The target is epoxyqueuosine reductase QueH from Thermotogales.

Target sequence: MIDYLPNNKDSFIVQNDVKSCHLLHVCCAPDLVISYLAGARGDIFFYNPNIHPKAEYEKRYAEVFKIASLFKMNVLKVPYDPEQFFILTKGLENEPEGGIRCEICIKMRLEKTMEYAKENGYKSVSTTLTASPKKNVEMIVKIGKELEKKYGVEFLPNVYRKSPLYNDAQKLIRKIGIYRQNYCGCIFSLRTSVTTAIQESKTVKSGVEV

Starting minibinder sequence: MSEKLYEELKKYLEENKEKEGLIKIALDLFGDNFGNYSKNDEESVEEFMKHFKSFLEFVEKYGDVFEDVEEILKR

Computed backbone of the complex, before any changes:
């Protein structure tokens, strides 16, 4: 037996026992870096059924797993559930990004996190969504506090992008080549992001400065 | 750890003895995450080895990342 490999008797060493009381919802690897450097700890709940296609979900999951390993954080095994996203957003496909579709999306992700936390004895929840410069943090905190009342699990209203280490985190993210997505992951937002980038490129190439 | 994963890791270590120190560090960092690959089947082993090799490659390429994180946290 190679003594540094877990064996069947030692497979329980890799189990999360009673040392972690916080469940961190993680949306992506860059925001995990920002949030960790801002002081976020705990077990990682990667529940993001909004991410499409499946290959993009797997790519973001793999990046999160890599960064979690760097930080010695446990990534919990969680189903993808893409059908739940489409059920909840039916009829909202044409809503603008940041509107009611995104609010429902964020609520479904945080609610599953709270449900898991209650069922598995976690005392508190927060989310890396508050590390994103483009997210409505007031809405996220409001949703978290409503879910706290519903499930009886504390929501920590941490706004990770406000960390004094935010710029250092961004420099680290660039240095280590973490995958940077160009859309939130939702198929209904993808076309808009690509269209905007194309228009900005065409403006620069034509020599017209704004 | 599944029996198939243990045998695959043992084989990998024997084939990559020059990287033994790095592999030990990477295995320690995985910690509780080994539980994600508890199924004793080839799909679970294949998934683990993909993530593990990707992580090893990352640490080799960005070997000072641990010092960078430590220095940032001191601020």
């Amino acid at each position: 037996m190679i003594d540094y490999l877990p064996n069947n008797k030692d497979s329980f060493i890799v189990q999360n026992d009673v040392k972690s009381c916080h469940l961190l919802h993680v949306c992506c690897a860059p925001d995990l870096v920002i949030s960790y450097l801002a002081g976020a700890r705990g077990d990682i709940f990667f529940y993001n059924p909004n991410i499409h296609p499946k290959a993009e979900y797997e790519k973001r999951y793999a990046e999160v797993f890599k960064i979690a390993s760097l930080f010695k954080m446990n990534v919990l095994k969680v189903p993808y559930d893409p059908e739940q996203f489409f059920i909840l957003t039916k009829g909202l496909e044409n809503e603008p990004e940041g509107g009611i579709r995104c609010e429902i999306c964020i609520k479904m992700r945080l609610e599953k996190t709270m449900e898991y936390a209650k069922e598995n004895g976690y005392k508190s929840v927060s989310t890396t969504l508050t590390a994103s410069p483009k997210k409505n943090v007031e809405m996220i905190v409001k949703i978290g506090k409503e879910l706290e009342k519903k499930y009886g699990v504390e929501f920590l209203p941490n706004v990770y992008r406000k960390s004094p280490l935010y710029n250092d985190a961004q420099k680290l993210i660039r240095k280590i080549g973490i995958y940077r997505q160009n859309y939130c992951g939702c198929i209904f937002s993808l076309r808009t992001s690509v269209t905007t980038a194309i228009q900005e490129s065409k403006t620069v190439k034509s020599g017209v400065e704004v | 750890m599944s029996e198939k994963l243990y045998e695959e890791l043992k084989k990998y270590l024997e084939e990559n003895k020059e990287k033994e120190g790095l592999i030990k560090i990477a295995l320690d960092l995985f910690g509780d995450n080994f539980g994600n690959y508890s199924k004793n089947d080839e799909e679970s082993v294949e998934e683990f080895m993909k993530h593990f090799k990707s992580f090893l490659e990352f640490v080799e390429k960005y070997g000072d990342v641990f010092e960078d994180v430590e220095e940032i946290l001191k601020r």

All structures and binding effects here are computational predictions, with no experimental measurements behind them.

## Trial 1

What do Asn40Gly, in a binder loop, and Ser54Asn, in helix 4, do to the starting design?

Result: Predicted binding is stronger, and this design becomes the template. Position 40 has no steady target contact before or after. Ser54 only grazes the target's Lys66, and the longer Asn54 also brushes Ala62. Elsewhere, binder Asn36 gains a hydrogen bond to target Asn74, which may help, though neither replacement can be credited alone.

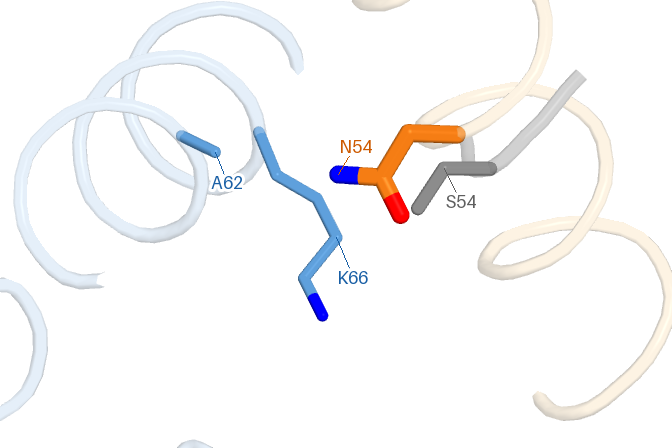
Ser54Asn near Ala62 and Lys66, with the old side chain gray, the new one orange and target residues blue. Each close-up shows one of several predicted models, with close polar atoms joined by dashes; the text counts only contacts that most of the models share.

## Trial 2

How does the template respond to Leu29Ile in helix 2 and Phe55Leu in helix 4?

Result: The design ranks lower. Ile29 rests against target Ser69 instead of Lys72. Phe55 covers the target's Lys66, Ser69 and Leu70, whereas the smaller leucine reaches only Ser69, and binder Phe30 loses its contact with that serine. A broad ring may cover this helical surface better.

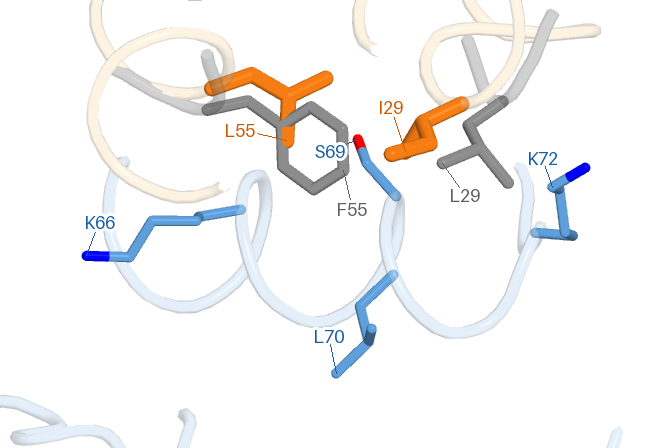
Phe55Leu and Leu29Ile with target Lys66, Ser69, Leu70 and Lys72.

## Trial 3

What follows from Lys10His in helix 1 and Asn33Lys in helix 3?

Result: The modelled interface deteriorates. His10 loses the lysine's contact with target Ile2. Lys33 still lies against the target's Phe65 and Asn74 and bonds to the Met73 backbone, but the hydrogen bond to the Val75 backbone is gone. Asparagine's amide can both donate and accept hydrogen bonds, which probably suits this exposed backbone. Binder Leu27 also leaves target Tyr4.

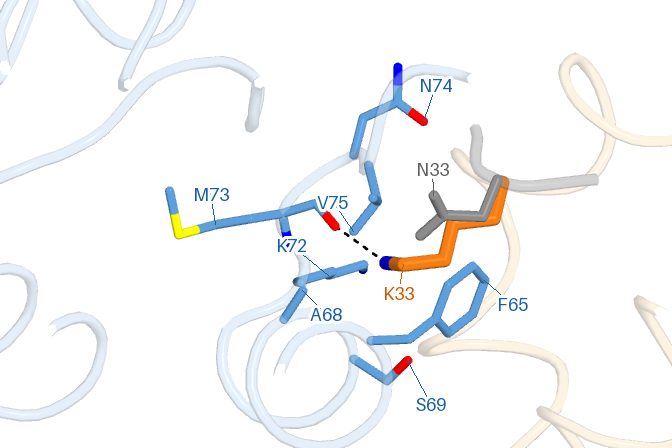
Asn33Lys with target residues including Phe65, Met73, Asn74 and Val75.

## Trial 4

What happens with Asp32Asn in helix 3 and Asn54Glu in helix 4?

Result: Predicted binding is much weaker. Position 32 trades contact with target Asn74 for a hydrogen bond to the Lys72 backbone. Glu54, like the asparagine, only skims the target's Ala62 and Lys66, while binder Arg75 stops packing against target Asp168. These modest changes do not explain so large a drop.

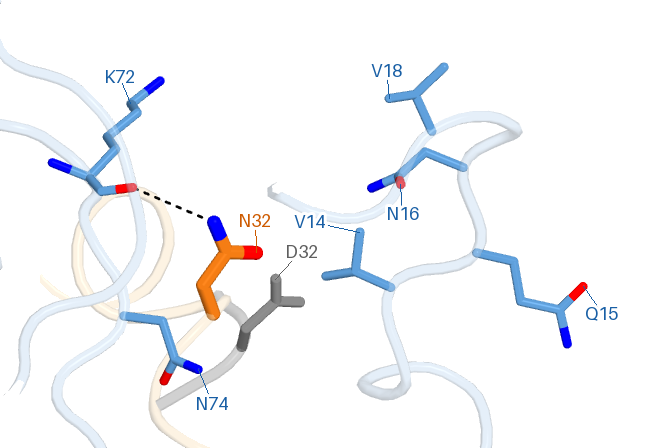
Asp32Asn with target residues including Lys72 and Asn74.

## Trial 5

How do Glu20Trp in helix 2 and Tyr37Gln in helix 3 fare?

Result: The design ranks far lower. Glu20 lies against target Tyr4, but tryptophan finds no steady partner. Tyr37 packs against target Phe65, while glutamine merely brushes Phe12. Binder Leu13 and Leu27 also lose Tyr4, and Asp28 loses its salt bridge to target Lys72. Both the hold on the target's N-terminal loop and the aromatic pairing suffer, and either could matter.

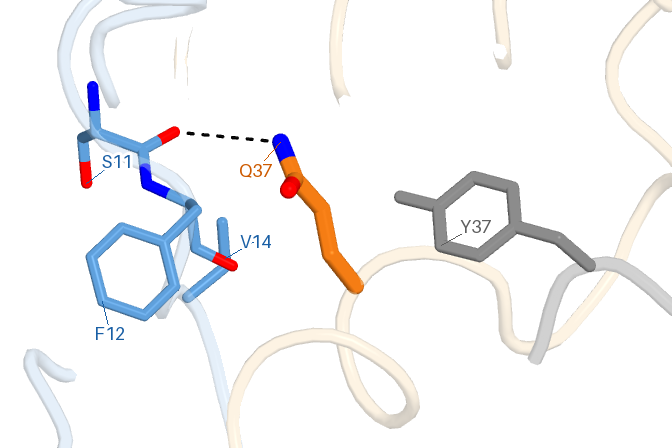
Tyr37Gln near target Ser11, Phe12 and Val14, with the old binder laid onto the new pose.

## Trial 6

What is the effect of Phe58Val in helix 4 and Arg75Asp at the binder's C-terminus?

Result: The binder is predicted to bind far worse. No reliable pose emerges, so only the old contacts offer clues. Phe58 spans the target's Lys66, Leu70 and Ile176, probably beyond valine's reach. Arg75 forms a salt bridge with target Asp168, which an aspartate would be expected to repel.

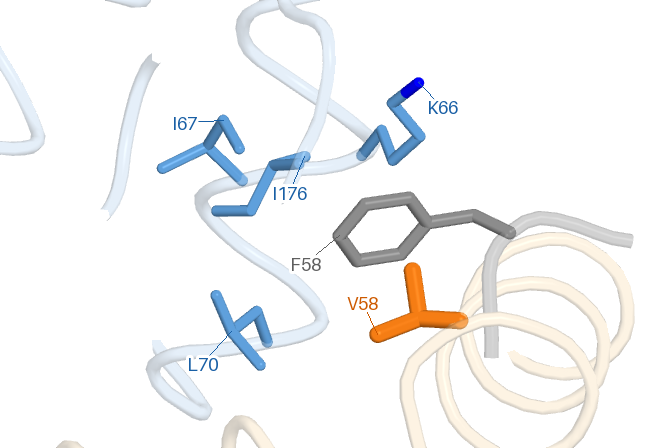
Phe58Val with target Lys66, Ile67, Leu70 and Ile176.

## Trial 7

What about Phe58Met, combined with Ile72Lys in helix 5?

Result: The ranking falls sharply, and the binder cannot be placed with confidence. Methionine is hydrophobic but lacks the flat ring that Phe58 lays against the target. Binder Ile72 sits among the target's Leu37, Leu165, Asp168 and Leu172, and putting a charge among those leucines is probably costly despite the nearby aspartate.

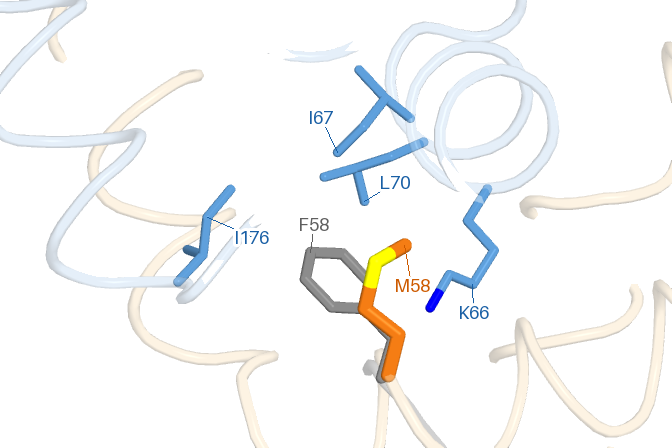
Phe58Met with target Lys66, Ile67, Leu70 and Ile176.

## Trial 8

How does the design fare with Met1Trp at the N-terminus and Ile72Tyr in helix 5?

Result: Predicted binding is far weaker, again with an uncertain pose. In the template, binder Met1 touches target Phe12 and Ile72 occupies the leucine-rich patch. Tyrosine may be the wrong shape for that patch, though the bulky tryptophan could also contribute.

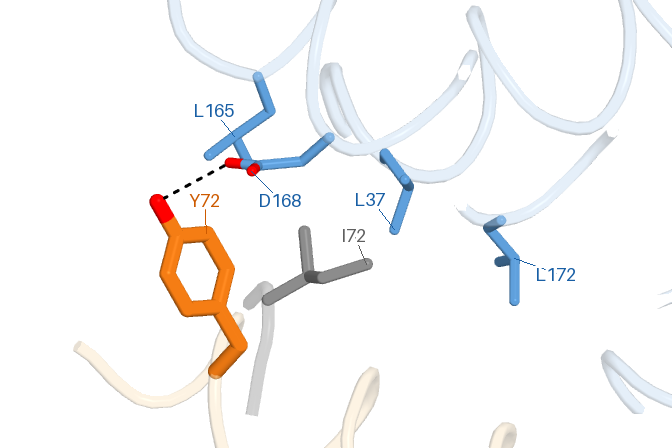
Ile72Tyr with target Leu37, Leu165, Asp168 and Leu172.

## Trial 9

What comes of Tyr37Ser in helix 3 and Asp68Glu in helix 5?

Result: The modelled interface deteriorates greatly. Glu68 keeps the salt bridge to target Lys175 and adds packing against it, but little Ser37 loses target Phe65 and finds no substitute. Binder Leu27, Asp28 and Asn36 also lose their links to target Tyr4, Lys72 and Asn74, respectively. As with Tyr37Gln, the missing ring is a plausible cause.

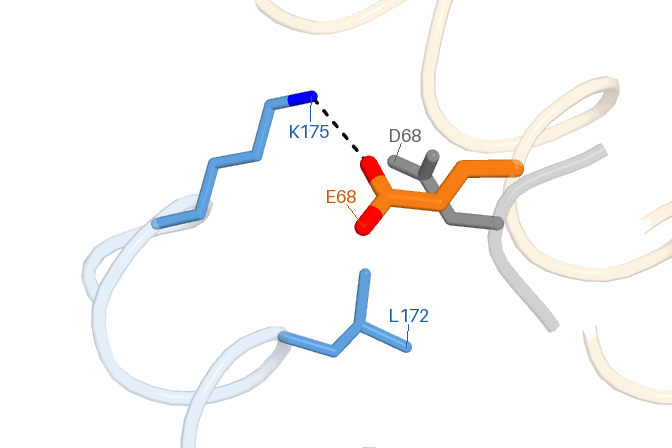
Asp68Glu with target Leu172 and Lys175.

## Trial 10

Where do Leu29His in helix 2 and Tyr37Phe in helix 3 lead?

Result: The binder is predicted to bind better, and both replacements join the template. His29 keeps leucine's contact with target Lys72 and adds hydrogen bonds to the backbone of Ser69 and Leu70, as its polar ring allows. Phe37 still packs against target Phe65, suggesting that the hydroxyl is dispensable. The new bonds may explain the gain, but neither replacement is tested alone.

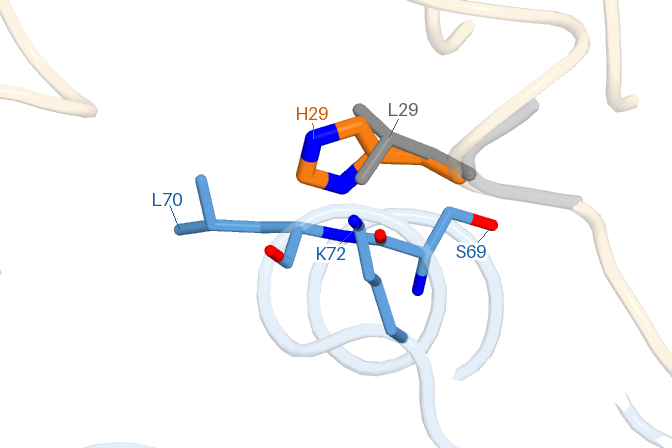
Leu29His with target Ser69, Leu70 and Lys72.

## Trial 11

How does this template respond to Lys24Leu in helix 2 and Asp68Asn in helix 5?

Result: Predicted binding is weaker. Leu24 lies against target Tyr4 just as lysine does. Neutral Asn68 gives up the salt bridge to target Lys175 and only grazes it and Leu172. The lost charge pair is the likelier cause, and binder Met1 picking up target Phe12 does not compensate.

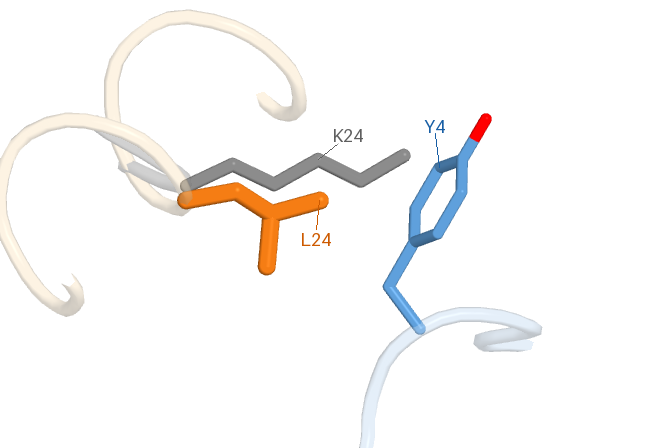
Lys24Leu beside target Tyr4.

## Trial 12

What do Lys24Met in helix 2 and Tyr62Leu, in the loop after helix 4, bring?

Result: The design ranks much lower, and the binder adopts a different pose. Met24 has no steady contact with target Tyr4. Tyr62 packs against the target's Lys175 and Ile176, whereas leucine meets Leu70 instead. The long aromatic side chain may help hold the original orientation, although the two effects cannot be separated.

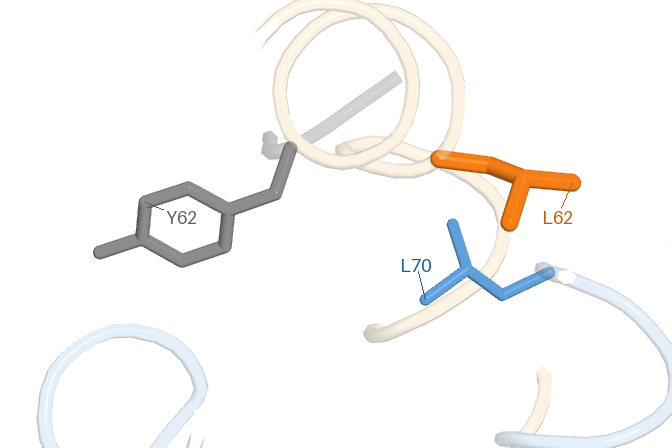
Tyr62Leu near target Leu70, with the old binder laid onto the new pose.

## Trial 13

What happens with Leu13Met in helix 1 and Ile72Phe in helix 5?

Result: The modelled interface deteriorates severely. Met13 keeps the target's Tyr4 and Leu5 but loses Ile2. Phe72 keeps the target's Leu37, Asp168 and Leu172 but loses Leu165. Binder Leu73 gains target Tyr36, while Met1 leaves target Pro6. Both replacements are hydrophobic, so shape may be what counts here.

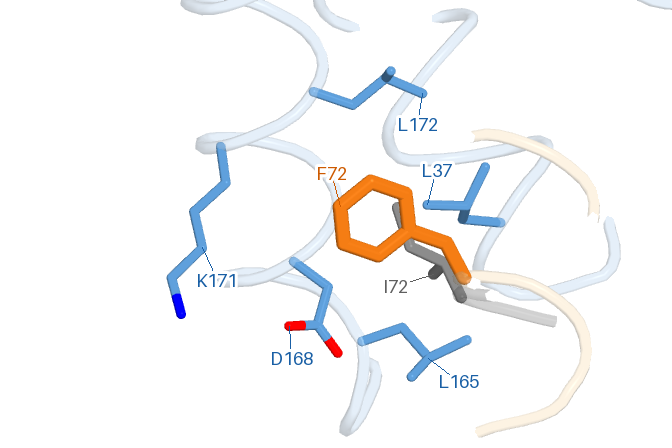
Ile72Phe with target Leu37, Leu165, Asp168, Lys171 and Leu172.

## Trial 14

How do His29Asp in helix 2 and Val69Leu in helix 5 compare with the template?

Result: The binder is predicted to bind much worse. Asp29 makes a salt bridge with target Lys72 but loses the backbone hydrogen bonds to Ser69 and Leu70, since a charged aspartate cannot donate them. Leu69 retains valine's contact with target Phe71, and binder Asp32 gains a salt bridge to target Lys19. Extra charge pairs do not guarantee a gain: the lost bonds or the bulkier leucine may outweigh them.

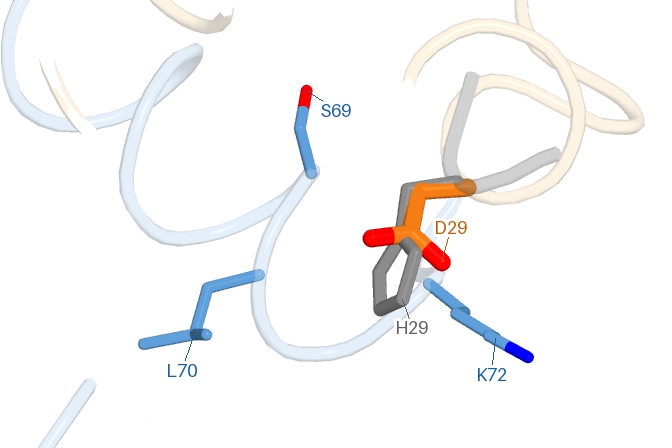
His29Asp with target Ser69, Leu70 and Lys72.

## Trial 15

What follows from the neighbouring replacements Ile72Val and Leu73Tyr in helix 5?

Result: Predicted binding is far weaker. The shorter Val72 no longer reaches target Leu172. Tyr73 abandons leucine's contact with target Leu37 and only brushes Arg41. Both changes thin the hydrophobic packing at this end of the binder, which probably accounts for the decline.

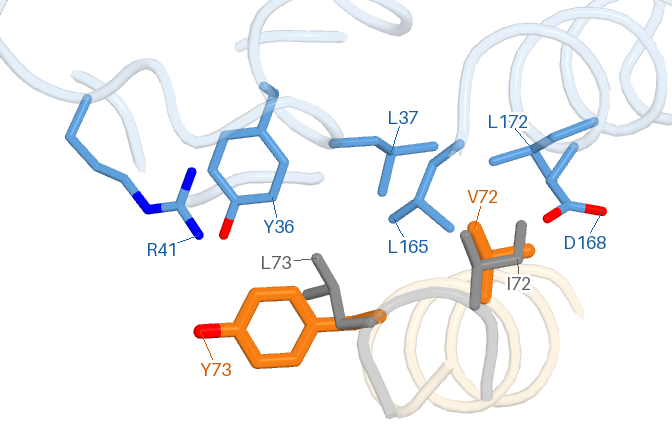
Ile72Val and Leu73Tyr with target Tyr36, Leu37, Arg41, Leu165, Asp168 and Leu172.

## Trial 16

What is the effect of Asn33Val in helix 3 and His51Asn in helix 4?

Result: The design ranks far lower, and its pose shifts. Valine's side chain cannot make Asn33's hydrogen bonds to the backbone of target Met73 and Val75, and it moves from Phe65 and Asn74 to Lys72. Asn51 loses histidine's packing against the target's Tyr61, Ala62 and Phe65. Binder Tyr62 gains target Leu70, but the Asp28 salt bridge, His29's bond to target Ser69 and Met1's contact with target Pro6 disappear. Both replaced residues probably help seat the binder around Phe65.

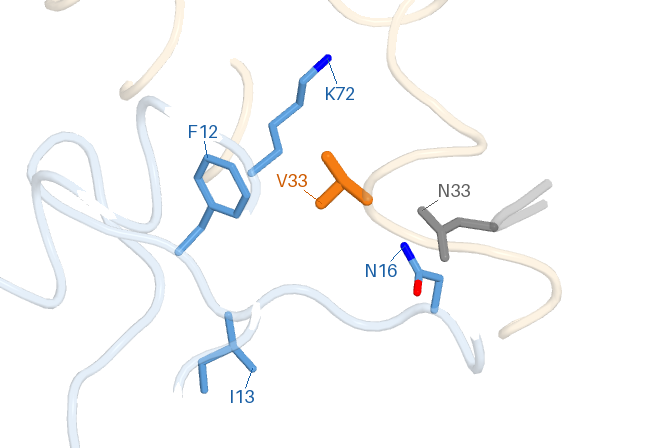
Asn33Val near target Phe12, Ile13, Asn16 and Lys72, with the old binder laid onto the new pose.

## The final design

The best design is the template from trial 10, carrying Leu29His, Tyr37Phe, Asn40Gly and Ser54Asn. It ranks far higher than the start, and its interface is predicted with confidence.

Final sequence: MSEKLYEELKKYLEENKEKEGLIKIALDHFGDNFGNFSKGDEESVEEFMKHFKNFLEFVEKYGDVFEDVEEILKR

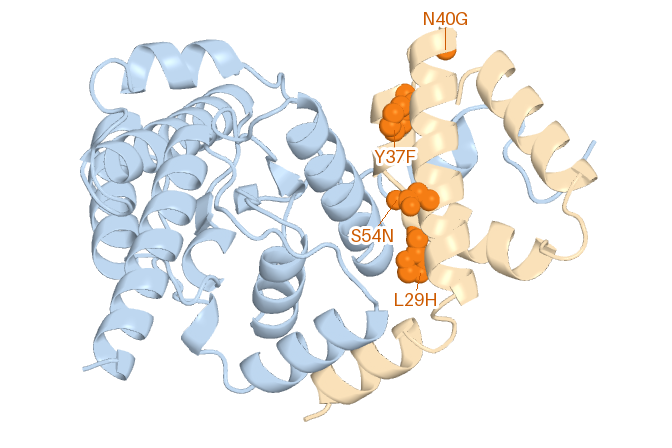
The whole final complex, with the target pale blue, the binder pale orange and side chains that differ from the start as orange spheres.

## What this target wants

Because every trial pairs two replacements, preferences at single positions are inferences. The predictions favor rings along the target helix running from Tyr61 to Leu70: binder Phe37 and His51 against Phe65, Phe55 against Lys66, Ser69 and Leu70, and Phe58 bridging to Ile176. Binder Tyr62 extends this cover to target Lys175.

Aliphatic side chains are favored nearby, with binder Ile72 among the target's Leu37, Leu165 and Leu172, and Leu73 against Leu37. Binder Leu13, Glu20, Lys24 and Leu27 hold the target's N-terminal loop around Tyr4 and Leu5.

The exposed target backbone from Ser69 to Val75 appears to want hydrogen-bonding partners, supplied by binder His29, Asn33 and Asn36. Opposite charges complete the modelled interface: binder Asp28 with target Lys72, Glu47 with Lys77, Asp64 and Asp68 with Lys175, and Arg75 with Asp168.

The predictions argue against removing the interface rings, giving position 72 a charged, aromatic or shorter side chain, neutralizing Asp68 or reversing Arg75's charge, and trading backbone hydrogen bonds for a new salt bridge.